Student: The target is Prp, a ribosomal processing cysteine protease from Mycoplasmatota. Its sequence is: MITITFYASAIRVSGHAFFAEYNQDIVCAGVSAIVFGGINYFSPEAVKVIKDSQNSTIFFELLEVDSKNLIAIDLIKTQLSVIASVYDQHIKIIDETNRIVIGK

The starting design is an 85-residue minibinder: SLEALDELLEAMRAALTEDDEETEKLLSGLQKLVDFVKRAVRESEEEDSEVNLSPEDKERLIYTALGNMIALFVFFLADKARRAQ

Backbone model:
Amino acid sequence: MITITFYASAIRVSGHAFFAEYNQDIVCAGVSAIVFGGINYFSPEAVKVIKDSQNSTIFFELLEVDSKNLIAIDLIKTQLSVIASVYDQHIKIIDETNRIVIGK
Amino acid sequence: SLEALDELLEAMRAALTEDDEETEKLLSGLQKLVDFVKRAVRESEEEDSEVNLSPEDKERLIYTALGNMIALFVFFLADKARRAQ
Repeated sequence: MITITFYASAIRVSGHAFFAEYNQDIVCAGVSAIVFGGINYFSPEAVKVIKDSQNSTIFFELLEVDSKNLIAIDLIKTQLSVIASVYDQHIKIIDETNRIVIGK
Repeated sequence: SLEALDELLEAMRAALTEDDEETEKLLSGLQKLVDFVKRAVRESEEEDSEVNLSPEDKERLIYTALGNMIALFVFFLADKARRAQ
């Protein structure tokens, strides 16, 4: 099970597996491609990335919150929502975009 | 251009002829992706818009969306082929 949490200017992806079983390898590969491909959109100074391999978690947050970067992270959220809708037994999305939990 | 997004989606609709729930979800989701990018670009071109996209930013968004549409399509086809075996 992959858990994806959307914040206003950040995304958390939790759950394994970098080396899942056959039927999970494709779903994990798809999610990983979206996350790492999406992070590459940003300049290095525009995003903070935290990888916690012990808990199989990656978190990234915008350091430069402007309209182009907000649109780009929303594109990533949209892409993650598409793969989650197709593989809804393997991917859960939690929407926290209307909460100010990480913003303060 | 934005036309490339529409053209790619139409090609994917033509290639995905199965009438099942997973195929419908993918095509619906890809349509939402295309609509999102079109909205973002159109809003950035409006007068007094707070959305500020340079021509380079617009190209990056479009190319990223095209690439991720292809990635989703390829992963979906690979998964369908795996299940059919």

Where on the target does it sit?

Tutor: Its second and third helices and the loop between them lie against a mostly helical surface, where nonpolar side chains mix with polar and charged ones. Every structure and binding outcome here is computed rather than measured. Each mutant changes the binder and is compared with the baseline, the best design so far.

Student: Suppose we introduce E50D. What happens to binding?

Tutor: Predicted binding stays put, and so does the baseline. Binder E50 sits in the loop and only grazes target S67. Aspartate keeps both the negative charge and that marginal contact.

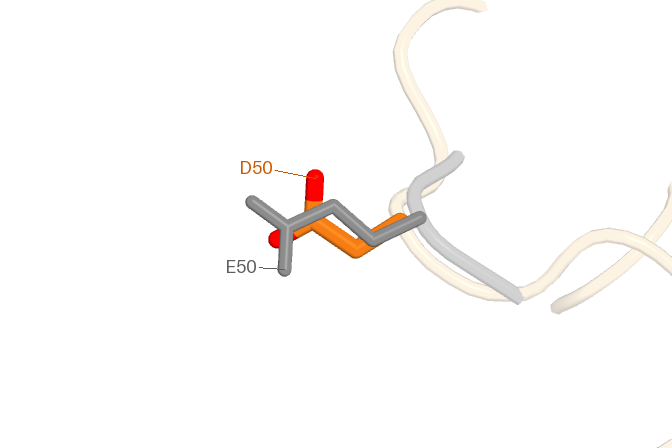
E50D, with the old side chain gray and the new one orange; target residues, blue in close-ups, are too distant to appear here. The close-ups each come from a single predicted structure, whose polar contacts are dashed; a bond that most other predictions lack is treated as absent in the text.

Student: What's the effect of F36T on binding?

Tutor: Negative, by prediction, so F36 stays. This ring on the binder's second helix rests against target I71, D74 and L75, whereas threonine only skims target D74 and T78. Binder V51 and T64 also lose their contacts with target I71 and L75, respectively. A small polar side chain probably cannot cover this largely nonpolar patch.

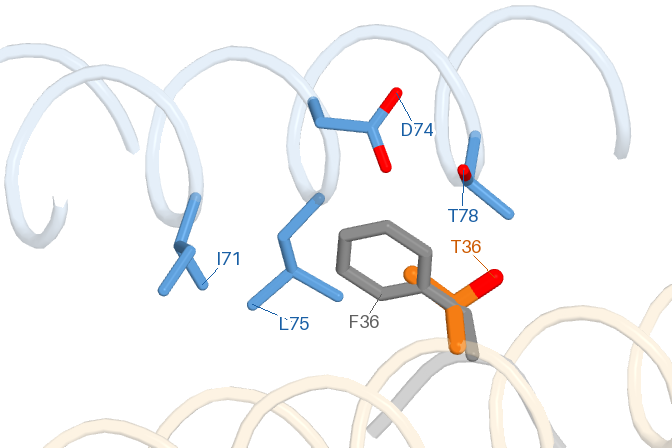
F36T beside target I71, D74, L75 and T78.

Student: Is the mutant with F75L and R83A a stronger binder?

Tutor: No, it's predicted to bind about as well, and neither mutation is kept. On the third helix, binder F75 meets target I26, A29, G30 and A33, while leucine retains only I26. Binder position 83 makes no lasting contact either way. The ring's broader coverage appears dispensable.

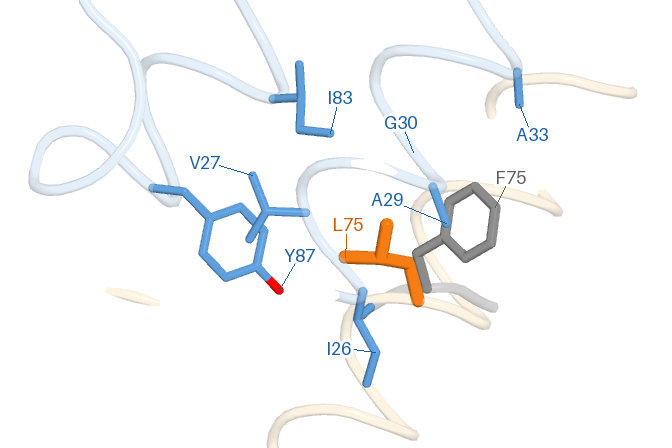
F75L near target I26, A29, G30 and A33.

Student: Would D57W with F75Y tighten or loosen the grip on the target?

Tutor: Loosen it, in the model, so both are dropped. In the binder's third helix, W57 keeps aspartate's contact with target K68 and adds target Y41. Binder Y75 holds target I26 and G30 but loses A29 and A33. Removing a negative charge beside lysine could hurt, as could crowding in a hydroxyl, but the paired mutations leave the cause open.

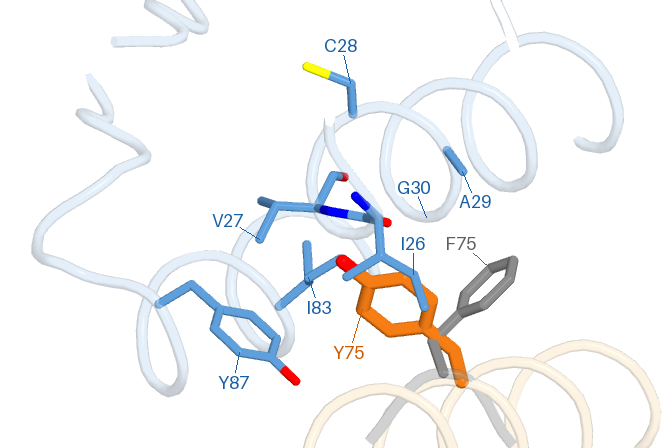
F75Y with target I26, A29, G30 and Y87 nearby.

Student: What happens to binding if K25H and A65Y go in together?

Tutor: Predicted binding decreases sharply, and the baseline stands. Binder K25, on the second helix, hydrogen-bonds to the backbone of target S85, lies against V86 and forms a salt bridge with D88. Binder A65, on the third, lightly brushes target L75 and Q79. The mutant cannot be placed reliably, so its contacts are unknown. Histidine may lack the reach and charge, or tyrosine may be too bulky.

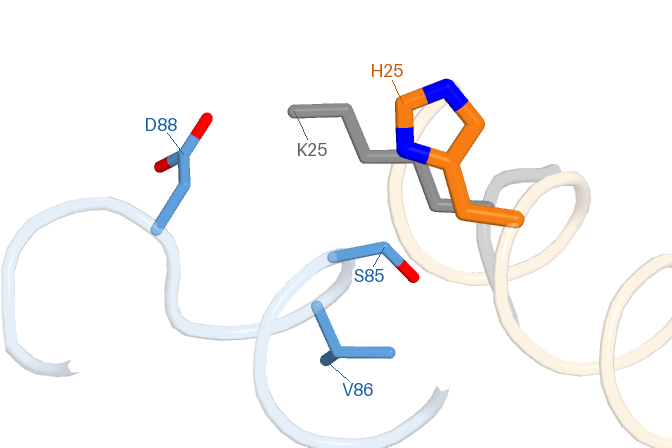
K25H alongside target S85, V86 and D88.

Student: What's the effect of L33I?

Tutor: Positive, as computed, and L33I enters the baseline. Leucine at this second-helix position contacts target L75, T78 and Q79; isoleucine contacts Q79 and V82. Farther away, binder A78 and R82 gain contact with target I26. Branching closer to the backbone may seat the binder differently while keeping the position hydrophobic.

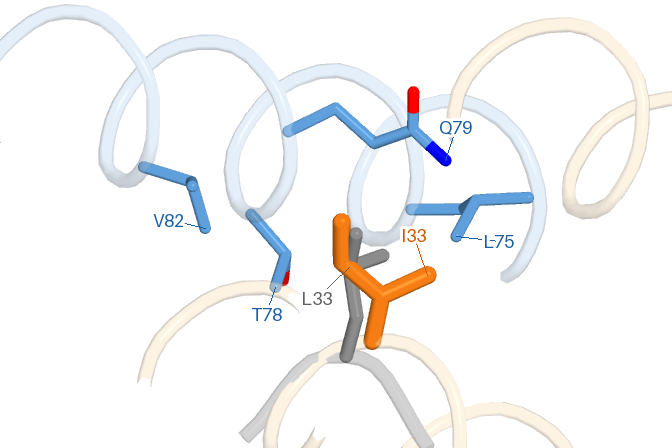
L33I among target L75, T78, Q79 and V82.

Student: From there, is the I33F mutant a stronger binder?

Tutor: No, it's expected to bind about as well, so I33 remains. Phenylalanine gives up target V82 and returns to L75, T78 and Q79. Binder F36 loses target I71, and binder T64 and A65 lose target L75. Since the ring has leucine's partners yet fares like isoleucine, those partners alone don't explain the earlier gain.

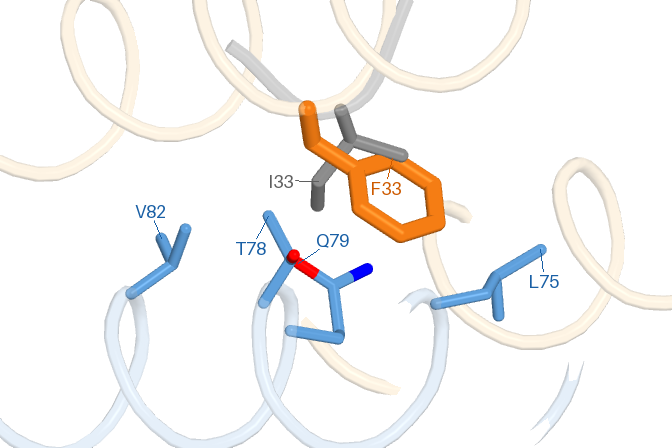
I33F facing target L75, T78, Q79 and V82.

Student: Would T64L tighten or loosen the grip?

Tutor: Neither, the prediction suggests, and T64 stays. This third-helix threonine leans on target L75. Leucine also reaches target Y41 and I76, with a backbone hydrogen bond to Q79. However, binder L61 loses target Y41 and binder A65 loses target L75, so the larger side chain may just be taking over from its neighbours.

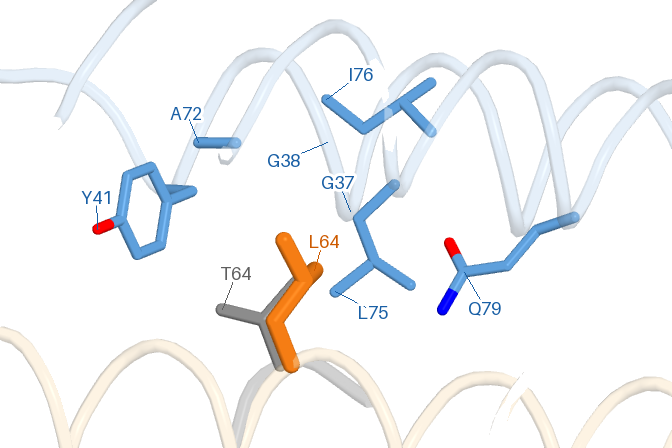
T64L amid target Y41, L75, I76 and Q79.

Student: Say we introduce S28N and F36L. How does binding respond?

Tutor: It's predicted to decrease, so neither carries forward. Binder position 28, on the second helix, has no stable target partner before or after. Binder L36 keeps target D74 and L75 but lets go of I71, and contacts shift elsewhere. Losing the ring is the likelier cause, given F36T, though this mutant doesn't isolate it.

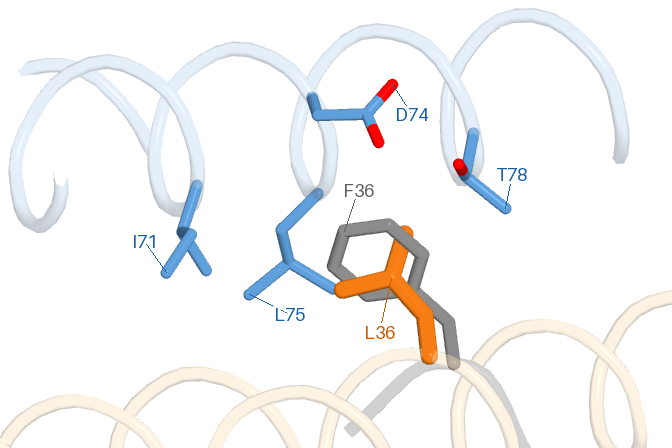
F36L next to target I71, D74, L75 and T78.

Student: What's the effect of E10A together with T64L?

Tutor: Neutral in the model, leaving the baseline unchanged. Binder position 10, on the first helix, doesn't engage the target with either side chain. Binder L64 again adds target Y41 to L75, while binder L61 and A65 lose those respective partners. It looks like the same even trade.

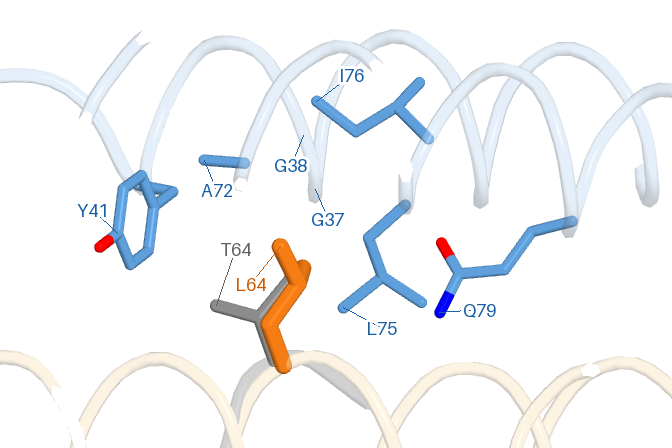
T64L with target Y41, A72, L75 and Q79 around it.

Student: Does combining K25D and F36W make a stronger binder?

Tutor: No, a far weaker one by prediction, and both are discarded. Binder W36 retains target I71, D74 and L75. Binder D25, though, loses the hydrogen bond to target S85 and the salt bridge to D88, and scarcely reaches V86. Placing a negative charge near that target aspartate is a plausible cause, but tryptophan's bulk may contribute.

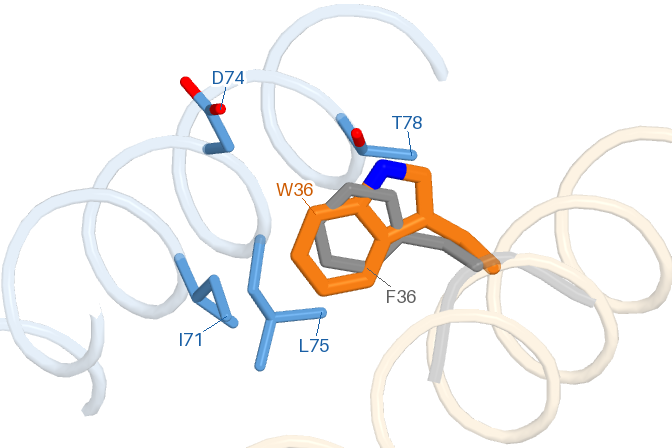
F36W against target I71, D74, L75 and T78.

Student: Would L26V make the grip tighter or looser?

Tutor: Looser, as modelled, so L26 stays. Both side chains touch target V86 from the second helix, while binder L72 loses target I34 in the mutant. Valine is shorter and less suited to helices, which might matter, but the local contacts don't explain the drop.

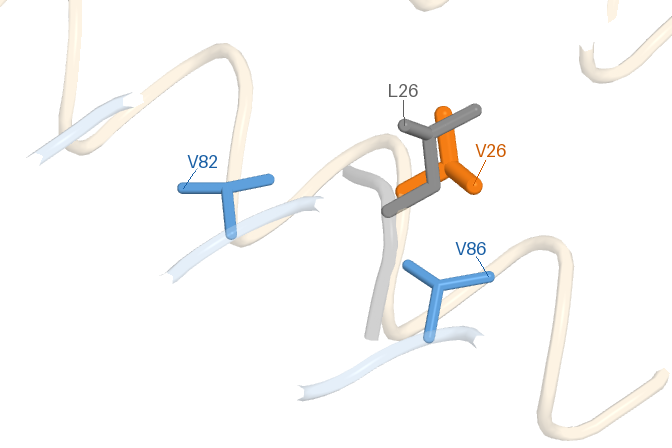
L26V close to target V82 and V86.

Student: If E22G and L53F are introduced, what happens to binding?

Tutor: Computed binding holds steady, and neither is adopted. Binder position 22, on the second helix, only grazes target V86 either way. In the loop, binder F53 meets target K68 and I71 just as leucine does. Binder D57 gains a salt bridge with target K68, while binder L61 loses target I71, so the shifts may offset each other.

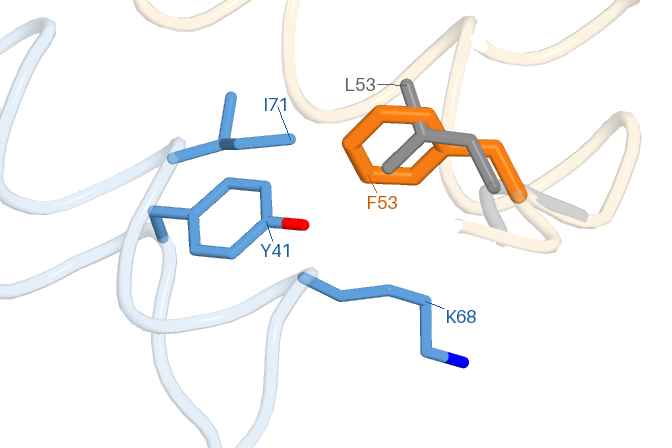
L53F beside target Y41, K68 and I71.

Student: And the effect of N68G with F75T?

Tutor: Positive, by prediction, and both third-helix mutations join the baseline. Binder G68 gives up asparagine's hydrogen bond to target Q79 and hardly contacts it. Binder T75 keeps target I26 and G30, trading A29 and A33 for Y87. Binder T64 gains a backbone hydrogen bond to target Q79, while binder D79 loses its hydrogen bond to target Y87. Smaller side chains may let the helix settle better, but neither mutation can be credited alone.

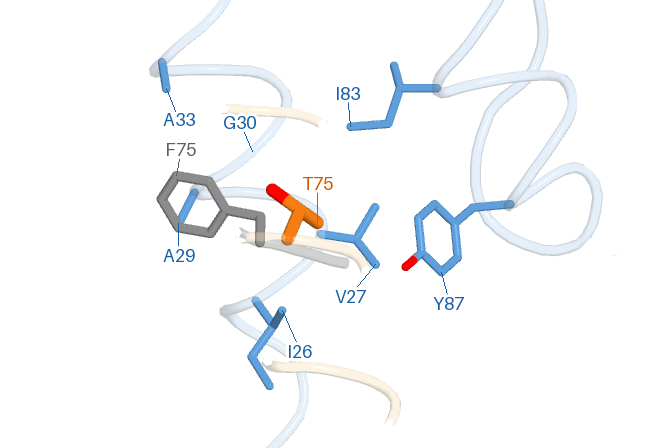
F75T near target I26, G30, A33 and Y87.

Student: Is the mutant carrying K25R and D57A a stronger binder?

Tutor: No, its predicted binding is about the same, so the baseline holds. Binder R25 reproduces lysine's interactions with target S85, V86 and D88, as suits another long, positive side chain. Binder A57 still touches target K68, suggesting that aspartate's charge isn't essential there.

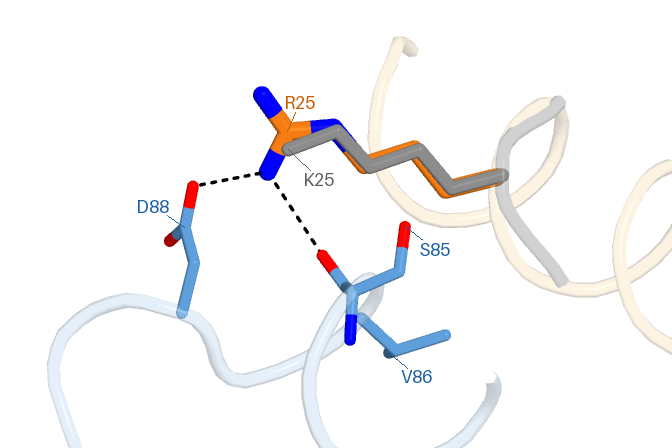
K25R facing target S85, V86 and D88.

Student: Would L30S plus V51I tighten or loosen the grip?

Tutor: Likely neither, according to the model, and they aren't kept. On the second helix, binder position 30 merely brushes target V82 as leucine or serine. In the loop, binder I51 rests on target I71 like valine, finding no new partner for its extra carbon.

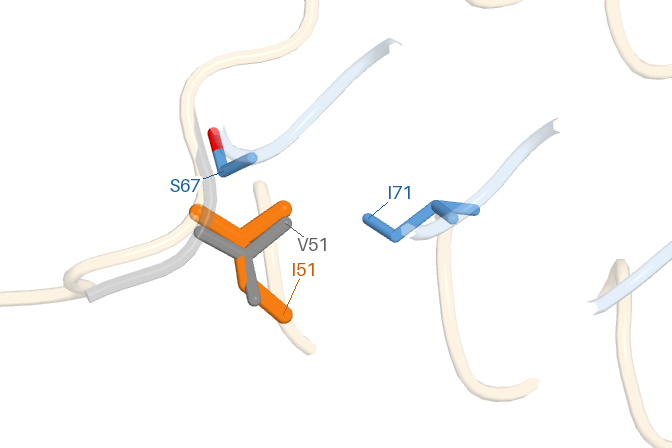
V51I alongside target S67 and I71.

Student: Which design comes out best overall?

Tutor: The one carrying L33I, N68G and F75T. It is predicted to bind far better than the start, with a confidently modelled interface. Its sequence is: SLEALDELLEAMRAALTEDDEETEKLLSGLQKIVDFVKRAVRESEEEDSEVNLSPEDKERLIYTALGGMIALFVTFLADKARRAQ

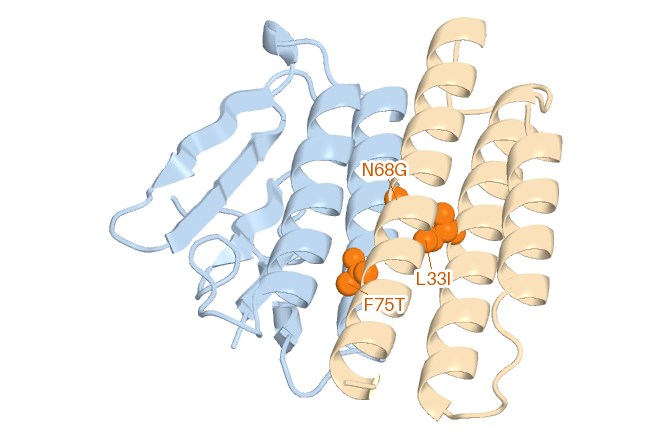
The whole final complex, with the target pale blue, the binder pale orange and the side chains changed by L33I, N68G and F75T as orange spheres.

Student: So what does this target want from a binder?

Tutor: The predictions favor a hydrophobic centre with polar anchors around it. Phenylalanine at binder position 36 covers target I71, D74 and L75. Isoleucine at binder 33 meets target Q79 and V82, though phenylalanine does about as well. Binder L61 and L72 extend the nonpolar surface, and binder R60 hydrogen-bonds to the backbone of target Y41, but no mutant tests those positions.

At the edge, the models favor lysine or arginine at binder 25, pairing with target D88, and leucine over valine at binder 26. Along the third helix they prefer the small glycine and threonine at binder 68 and 75 as a pair, facing target Q79 and the patch around I26, G30 and Y87. Extra bulk at binder 51, 53 or 64 brings no evident gain.

They argue against shrinking binder F36 or L26. They also disfavor D57W with F75Y and, most strongly, mutants that remove the positive charge at binder 25, although each of those also carries a bulkier aromatic residue that may share the blame.